# Designing a minibinder against a GntR-type helix-turn-helix domain

The target is a bacterial HTH gntR-type domain-containing protein, and the sequence shown may be only one domain of it. GntR-type domains are best known as the DNA-binding part of bacterial transcription regulators.

Target sequence: MNFKESRPIYLQIADRIMDEIMQHAYSEGGRIPSVREYAATVEVNANTVVRSFDWLQQQEIIFNRRGIGYFVSEGACGTISRLRRREFEEEELPEMFRKMQMLGITADDIDHLYKQFIDTGK

The site combines three surfaces. Helical residues Val35, Val50 and Phe53 offer hydrophobic contact, with Asp54 beside them. A strand and loop region runs from Asn64 through Arg66 and Gly67 to Tyr70, offering positive charge, exposed backbone and the greasy Ile68. Ser34 lies in a separate loop.

The binder is a 66-residue minibinder.

Starting sequence: PTEEDLLAEKKAAVKKLREEGGRLYREAMAAGDKEEAAIIADNYTDLIMMEKFNGEQKLEEHRAAQ

Co-folded model of the target and the binder:
Amino acid sequence: MNFKESRPIYLQIADRIMDEIMQHAYSEGGRIPSVREYAATVEVNANTVVRSFDWLQQQEIIFNRRGIGYFVSEGACGTISRLRRREFEEEELPEMFRKMQMLGITADDIDHLYKQFIDTGK
Amino acid sequence: PTEEDLLAEKKAAVKKLREEGGRLYREAMAAGDKEEAAIIADNYTDLIMMEKFNGEQKLEEHRAAQ
Repeated sequence: MNFKESRPIYLQIADRIMDEIMQHAYSEGGRIPSVREYAATVEVNANTVVRSFDWLQQQEIIFNRRGIGYFVSEGACGTISRLRRREFEEEELPEMFRKMQMLGITADDIDHLYKQFIDTGK
Repeated sequence: PTEEDLLAEKKAAVKKLREEGGRLYREAMAAGDKEEAAIIADNYTDLIMMEKFNGEQKLEEHRAAQ
């Protein structure tokens, strides 16, 4: 178990599915594997995948067509992008800002470093 | 709603899914459509697992509120 990664396993699985949607391994409106198929592929307990699918369904990223399977929602890529941007801005940036204060790194320092990063083609 | 009410809702929802899935599966098999029957079985297995999970979440939330 990686102590630096405190994110629940079911959210890590949800992240992987969202990556696969963003990479177009699963197209919007397209079918995704069943819970059992996905659990076998990633070698995780099916109940954990159930939690992942439930979370994705709550976010309206996937939906079920009864008797047929689970599908990627229309607009899912946009939804994922907005969700991930919000998470970055609300969780990761505050932690970064706290570290910057501890290290004496100013907003001007970051502006310079970011522009340098962009200029070197990164 | 009481804990007994929530348990009854969970059992009824799961039972309904089992009956619906079973009926559709048997109809597809009787029509000779083994591929459709397998799709139905696979999807209803997922739906039942999801329903059980949702029912357990409701029970946990109810117990925590007591």

Its second helix does most of the work, with Ile39, Asp42, Asn43, Tyr44, Asp46, Leu47, Met49, Met50 and Phe53 all in contact with the target. From the first helix, Glu20 forms a salt bridge with the target's Arg66.

Structures and outcomes here are all computed, not measured: plausible, but untested. Each variant is compared with the parent sequence, the best design so far, and replaces it only if predicted to bind better.

## N43Y + M50L

Problem: Determine whether the N43Y + M50L variant retains, exceeds, or falls short of the predicted binding of the parent sequence.

Solution: It falls far short, by prediction. In the parent sequence, Asn43 hydrogen-bonds to the backbone of the target's Gly67 and packs against Gly67, Ile68 and Gly69, while Met50 covers Val50, Phe53 and Asp54. The model cannot place the variant confidently, so its new contacts are unknown. Tyrosine's bulk may not suit the space asparagine fills, but the two edits are not separated.

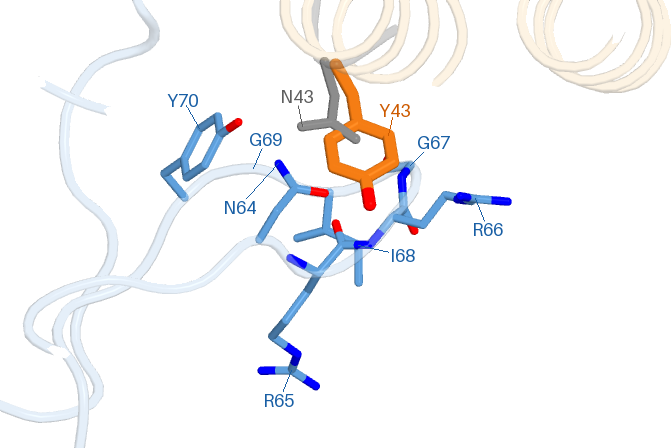
N43Y, with the old side chain in gray, the new one in orange and target residues including Gly67, Ile68 and Gly69 in blue, the variant laid onto the earlier design's pose. Here and below, any dashes link polar atoms that lie close in one sampled model; the description keeps to bonds found in a majority of the models.

## M50F + F53M

Problem: Does M50F + F53M make this binder a weaker binder of the target?

Solution: Yes, much weaker, according to the model. These helix 2 residues share a surface: Met50 packs against the target's Val50, Phe53 and Asp54, and Phe53 against Val50, Arg51 and Asp54. The edits swap a flexible side chain and an aromatic one between the two positions, and no reliable pose results. Both new residues are hydrophobic, so shape may matter here as well as greasiness.

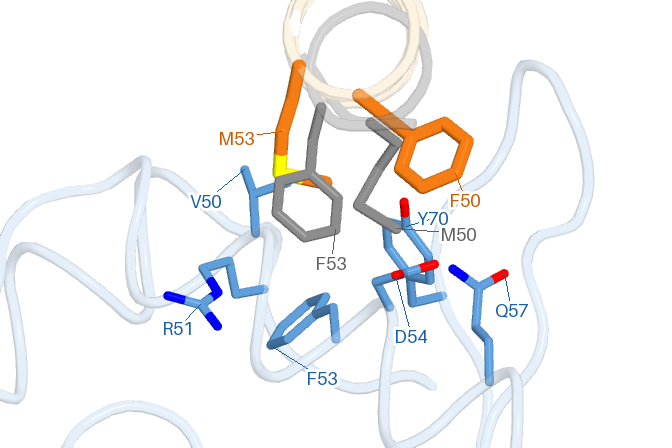
M50F and F53M beside the target's Val50, Arg51, Phe53 and Asp54.

## M50Q

Problem: Evaluate how M50Q affects this binder compared with the parent sequence.

Solution: It probably underperforms the parent sequence. Met50 packs on the target's Val50, Phe53 and Asp54. Gln50 gains hydrogen bonds to Asp54 and Gln57 but keeps packing only on Asp54. With a single edit, the comparison is clean: the likely reading is that polar contacts do not repay the lost hydrophobic ones.

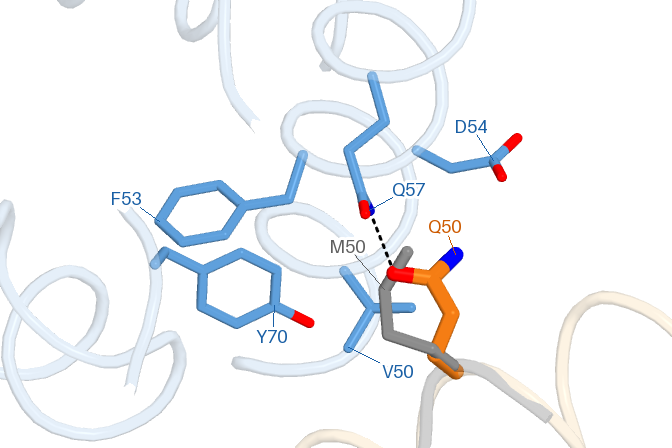
M50Q beside the target's Val50, Phe53, Asp54 and Gln57.

## D46N + F53L

Problem: Could you please describe how the D46N + F53L variant is predicted to fare against the target compared with the parent sequence?

Solution: It fares much worse in the prediction. Asp46, midway along helix 2, packs on the target's Ser34, Val35 and Tyr70 and hydrogen-bonds to the backbone of Val35. Phe53 packs on Val50, Arg51 and Asp54. The variant has no trustworthy pose. One edit removes a negative charge and the other an aromatic ring; either loss could contribute.

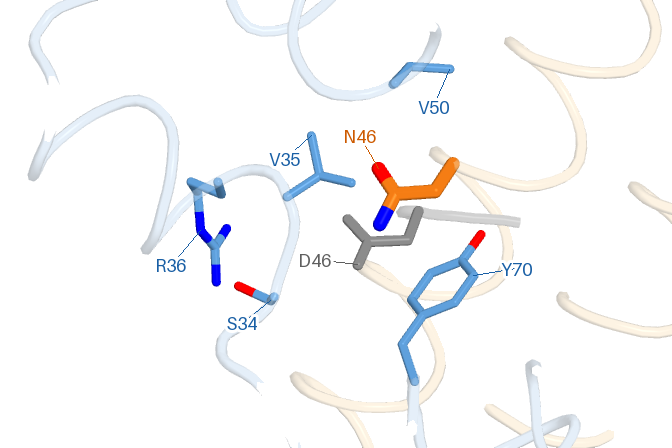
D46N beside the target's Ser34, Val35 and Tyr70.

## D42Q + L47Y

Problem: We are trying to decide which designs to keep, so may I ask whether the D42Q + L47Y variant should bind the target worse than the parent sequence?

Solution: Yes, far worse, by prediction. Asp42 hydrogen-bonds to the target's Ser34 but also sits near Glu37, which carries the same charge. Leu47 packs on Asn64 and Arg66. Glutamine would relieve the like-charge clash, yet the pair leaves the model without a dependable pose. The larger tyrosine may fit poorly where leucine sat, though this test cannot confirm it.

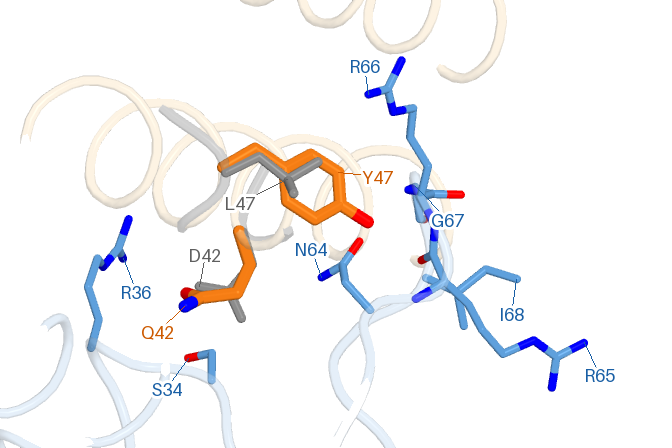
D42Q and L47Y near the target's Ser34, Asn64 and Arg66, the variant laid onto the earlier design's pose.

## M49Q + F53M

Problem: In the computational model, does M49Q + F53M tighten or loosen the complex with the target?

Solution: It loosens the modelled complex considerably. Met49 packs on the target's Val35 and Val50; Gln49 keeps Val50, loses Val35 and gains a hydrogen bond to Asn47. Met53 retains all of Phe53's partners: Val50, Arg51 and Asp54. Elsewhere, the binder's Asp46 loses its packing on Ser34 and Tyr70. The polar Gln49 may suit this greasy spot less well, but the edits come as a pair.

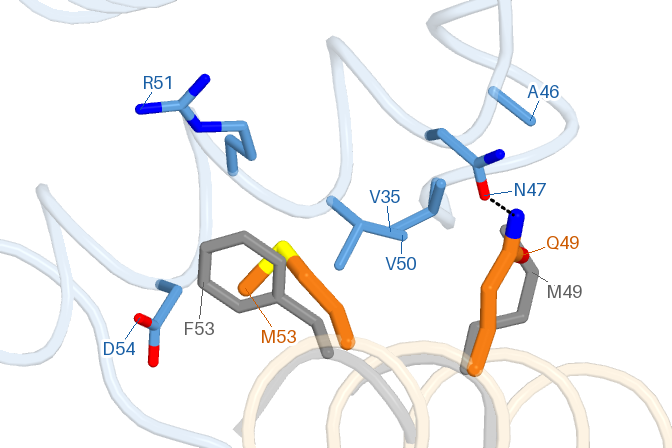
M49Q and F53M beside the target's Val35, Asn47, Val50 and Arg51.

## I39Q

Problem: Determine whether the I39Q variant retains, exceeds, or falls short of the predicted binding of the parent sequence.

Solution: It roughly retains it, by prediction, so the parent sequence stays. Ile39, near the start of helix 2, packs on the target's Ile68. Gln39 keeps that contact and adds hydrogen bonds to Arg31 and to the backbone of Gly67. The new polar contacts perhaps offset the loss of a greasier side chain.

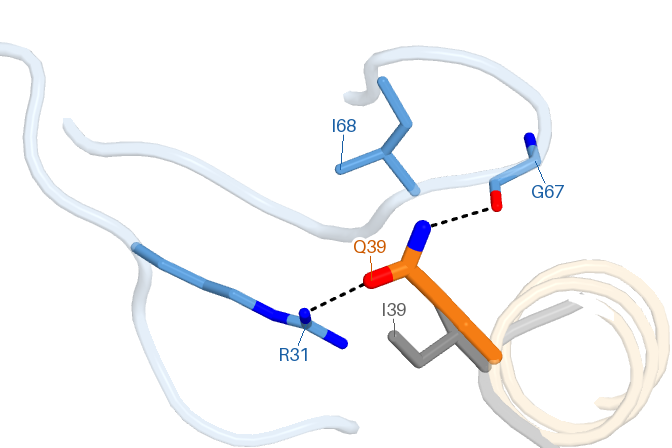
I39Q beside the target's Arg31, Gly67 and Ile68.

## D46Y + L47N

Problem: Does D46Y + L47N make this binder a weaker binder of the target?

Solution: Yes, much weaker, the model predicts. Asp46 contacts the target's Ser34, Val35 and Tyr70, including a hydrogen bond to the Val35 backbone, and Leu47 packs on Asn64 and Arg66. The variant puts a bulky aromatic at the first position and a polar residue at the second. It has no credible pose, and both changes are plausible causes.

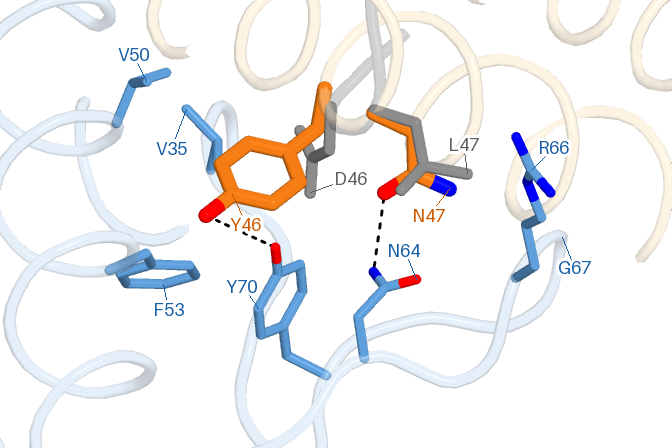
D46Y and L47N near the target's Val35, Asn64, Arg66 and Tyr70.

## D42T + M49K

Problem: Evaluate how D42T + M49K affects this binder compared with the parent sequence.

Solution: It probably underperforms the parent sequence by a wide margin. Asp42 gives the target's Ser34 a hydrogen bond while lying near the like-charged Glu37; Met49 packs on Val35 and Val50. No confident placement emerges for the variant. A charged lysine is an unlikely match for two valines, although D42T changes at the same time.

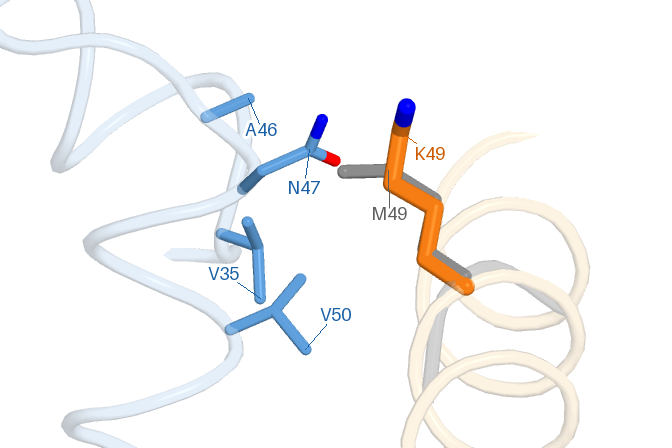
M49K beside the target's Val35, Ala46, Asn47 and Val50.

## M50Y + F53S

Problem: Could you please describe how the M50Y + F53S variant is predicted to fare against the target compared with the parent sequence?

Solution: It fares much worse in the prediction. Met50 and Phe53 together cover the target's Val50, Arg51, Phe53 and Asp54. The variant puts a larger aromatic at position 50 and a small polar residue at position 53, and the model cannot settle on a pose. Serine is too small to replace phenylalanine's packing, which may be part of the cause.

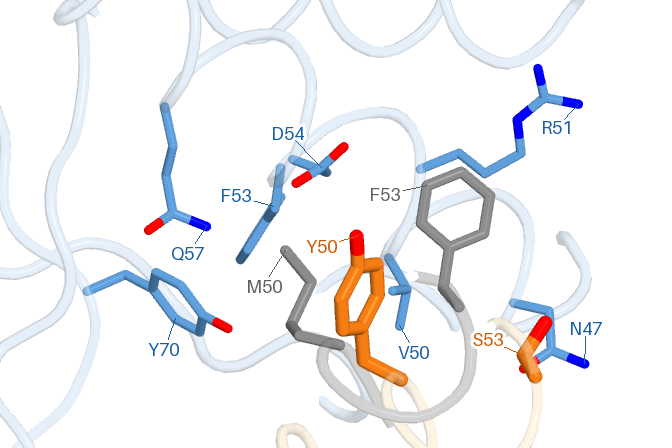
M50Y and F53S beside the target's Val50, Arg51, Phe53 and Asp54.

## E20Q + F53Y

Problem: We are trying to decide which designs to keep, so may I ask whether the E20Q + F53Y variant should bind the target worse than the parent sequence?

Solution: Yes, worse than the parent sequence, by prediction. On helix 1, Glu20's salt bridge with the target's Arg66 becomes a hydrogen bond from Gln20. Tyr53 keeps Phe53's packing on Val50, Arg51 and Asp54, and the binder's Met49 gains contact with Arg36. Losing the charge opposite Arg66 is a likely cost, though this pair alone cannot prove it.

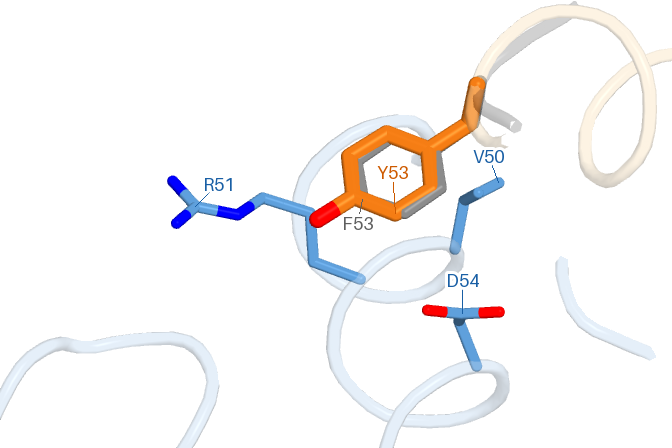
F53Y beside the target's Val50, Arg51 and Asp54.

## F53Y

Problem: In the computational model, does F53Y tighten or loosen the complex with the target?

Solution: Neither; the modelled complex is about as strong as before, and the parent sequence stays. Tyr53 packs on the target's Val50, Arg51 and Asp54, just as Phe53 does. The shared aromatic ring plausibly explains the tie. This also suggests that E20Q accounts for most of the previous variant's predicted loss.

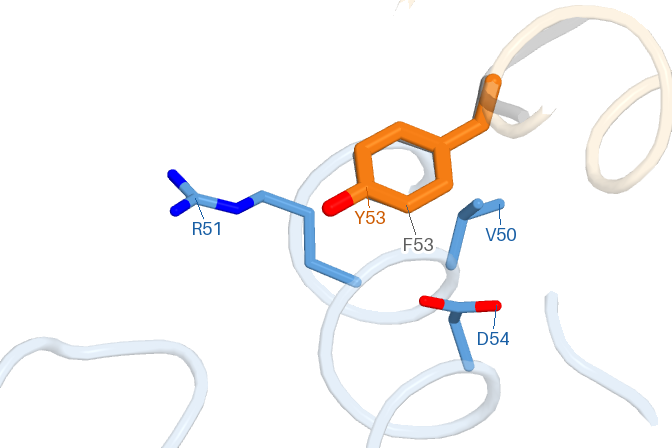
F53Y, as a single edit, beside the target's Val50, Arg51 and Asp54.

## D46S + L47W

Problem: Determine whether the D46S + L47W variant retains, exceeds, or falls short of the predicted binding of the parent sequence.

Solution: It falls far short, by prediction. Asp46's contacts with the target's Ser34, Val35 and Tyr70, and Leu47's with Asn64 and Arg66, cannot be traced into the variant because its pose is unreliable. Serine is smaller and uncharged, tryptophan much larger than leucine. Either mismatch could matter.

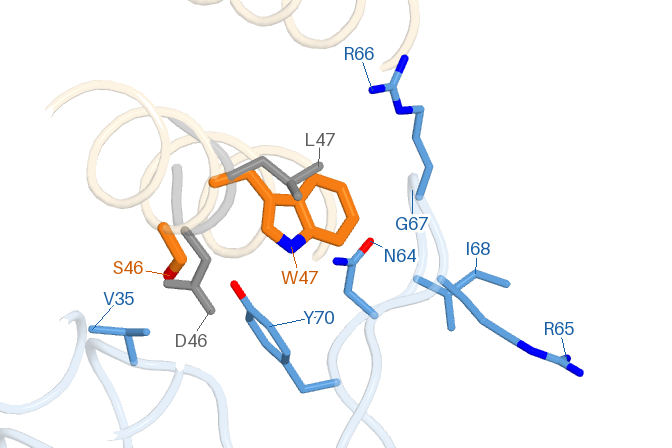
D46S and L47W near the target's Val35, Asn64, Arg66 and Tyr70.

## E36K + E51A

Problem: Does E36K + E51A make this binder a weaker binder of the target?

Solution: No, a stronger one, the model predicts, and both edits enter the parent sequence. Neither helix 2 position has a steady contact with the target before or after the change. The pair makes the binder less negative overall, but the contacts do not explain the gain or show which edit matters.

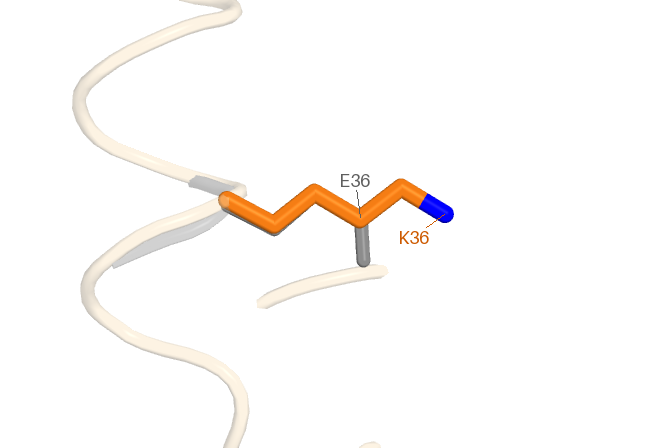
E36K, with no target residue close enough to be drawn.

## N54Q

Problem: Evaluate how N54Q affects this binder compared with the parent sequence.

Solution: It probably outperforms the parent sequence, so N54Q is carried forward. Near the end of helix 2, the binder's Asn54 makes only marginal contact with the target's Asp54. Gln54 forms a hydrogen bond to it. The chemistry is the same amide on a longer side chain, so extra reach is a reasonable explanation.

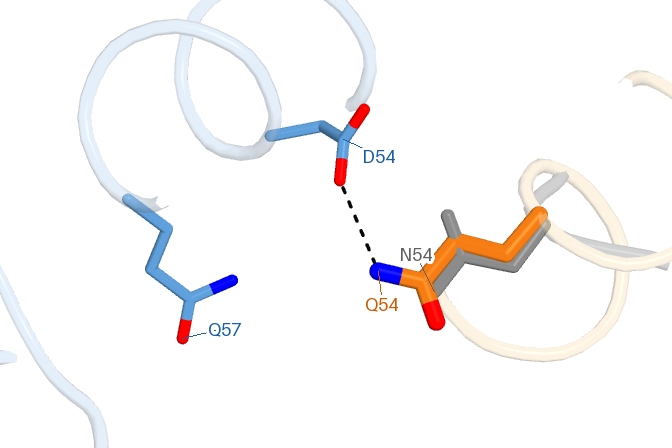
N54Q beside the target's Asp54 and Gln57.

## D42T + N43D

Problem: Could you please describe how the D42T + N43D variant is predicted to fare against the target compared with the parent sequence?

Solution: It fares better in the prediction, and both edits are kept. In this parent sequence, Asp42 hydrogen-bonds to the target's Ser34 and forms a salt bridge with Arg36, but sits near like-charged Glu37. Thr42 keeps only a faint contact with Ser34. Asp43 preserves Asn43's hydrogen bonds to the backbone of Gly67 and Ile68 and its packing on Gly67, Ile68 and Gly69, while adding a hydrogen bond to Asn64. The binder's Asp46 loses Tyr70. Relief from Glu37 and the new Asn64 bond may together outweigh the losses.

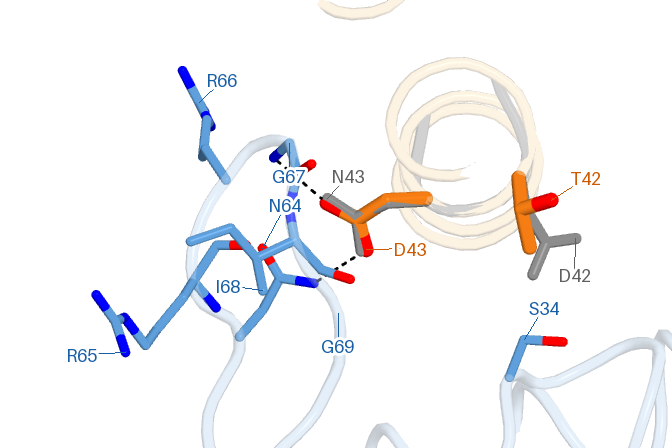
D42T and N43D near the target's Ser34, Asn64, Gly67 and Ile68.

## D46K + L47V

Problem: We are trying to decide which designs to keep, so may I ask whether the D46K + L47V variant should bind the target worse than the parent sequence?

Solution: Yes, far worse, by prediction. Asp46 still packs on the target's Ser34 and Val35 and hydrogen-bonds to the Val35 backbone; Leu47 still packs on Asn64 and Arg66. The variant lacks a convincing pose. Lysine reverses the charge at position 46 and valine shortens the side chain at 47, so both are suspects.

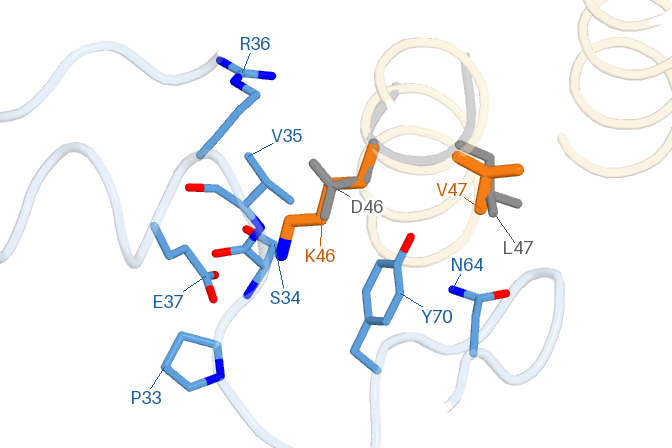
D46K and L47V near the target's Ser34, Val35, Glu37 and Asn64, the variant laid onto the earlier design's pose.

## E20Q + L47Y

Problem: In the computational model, does E20Q + L47Y tighten or loosen the complex with the target?

Solution: It loosens the modelled complex severely. Glu20's salt bridge and Leu47's packing both involve the target's Arg66, so the two edits disturb one neighborhood. No firm pose is found. Glutamine lacks the charge to pair with arginine, and tyrosine is bulkier than leucine; their shares of the loss remain unresolved.

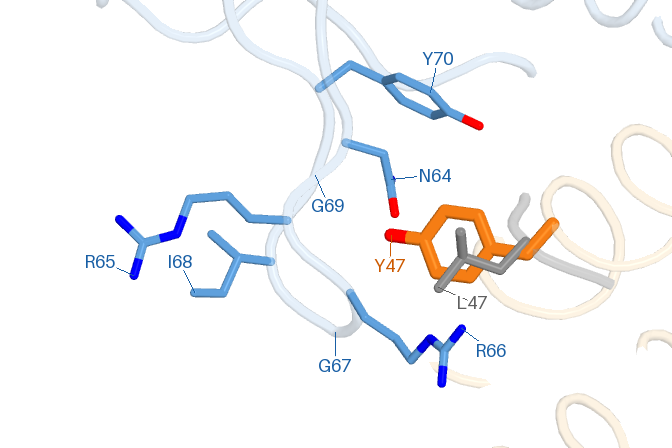
L47Y beside the target's Asn64, Arg66, Gly67 and Ile68.

## I40V + M50E

Problem: Determine whether the I40V + M50E variant retains, exceeds, or falls short of the predicted binding of the parent sequence.

Solution: It falls far short, by prediction. Ile40 makes only slight contact with the target's Gly67, whereas Met50 packs on Val50, Phe53 and Asp54. The variant's pose is too uncertain to read. Glutamate would bring negative charge toward Asp54, a probable source of trouble, though I40V is not tested alone.

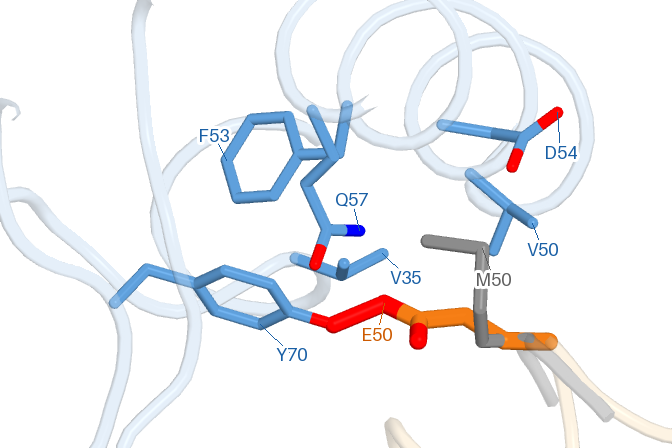
M50E beside the target's Val50, Phe53, Asp54 and Gln57.

## The best design

The overall best is the parent sequence left after the last variant. It carries E36K, E51A, N54Q, D42T and N43D, and is predicted to bind far better than the starting design.

Final sequence: PTEEDLLAEKKAAVKKLREEGGRLYREAMAAGDKEKAAIIATDYTDLIMMAKFQGEQKLEEHRAAQ

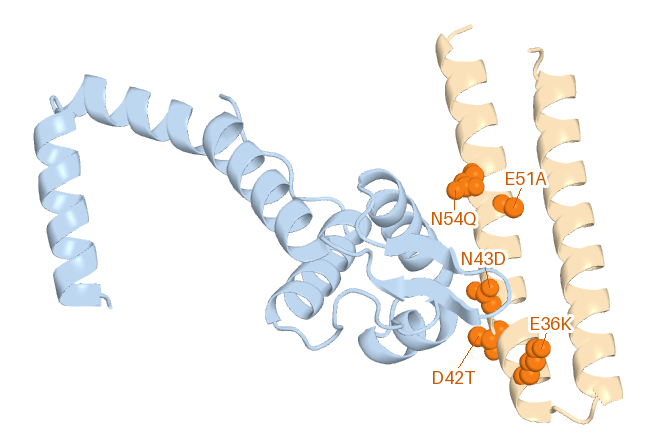
The whole final complex, with the target in pale blue, the binder in pale orange and the side chains that differ from the start as orange spheres.

## What this target wants from a binder

The predictions favor a second helix that is greasy at one end and selectively polar along the rest. Against the target's Val50, Phe53 and Asp54, position 50 favors methionine: glutamine alone is predicted to be worse, and leucine, phenylalanine, tyrosine and glutamate appear only in losing pairs. Position 49 also seems to want a hydrophobic side chain, though glutamine and lysine were tried only alongside other edits. Position 53 accepts phenylalanine or tyrosine equally; nonaromatic replacements all sit in losing pairs.

Near the target's Gly67 and Ile68, position 43 favors a compact side chain that can hydrogen-bond to the backbone. Aspartate does this and also reaches Asn64, but its benefit is not separated from D42T. Position 39 tolerates isoleucine or glutamine. Glutamate at position 20 suits Arg66, and glutamine there looks like a step down.

Aspartate at 46 and leucine at 47 are best left alone for now: every variant changing either is predicted to be far worse, but neither was changed by itself. Glutamine at 54 is the clearest single gain, reaching the target's Asp54. The gain from E36K + E51A is a reminder that residues outside the interface can matter for reasons the contacts do not reveal.

What to avoid, on these predictions, is polarity or charge in the greasy patch at positions 49 and 50, loss of the negative charge facing Arg66, and bulk at position 43.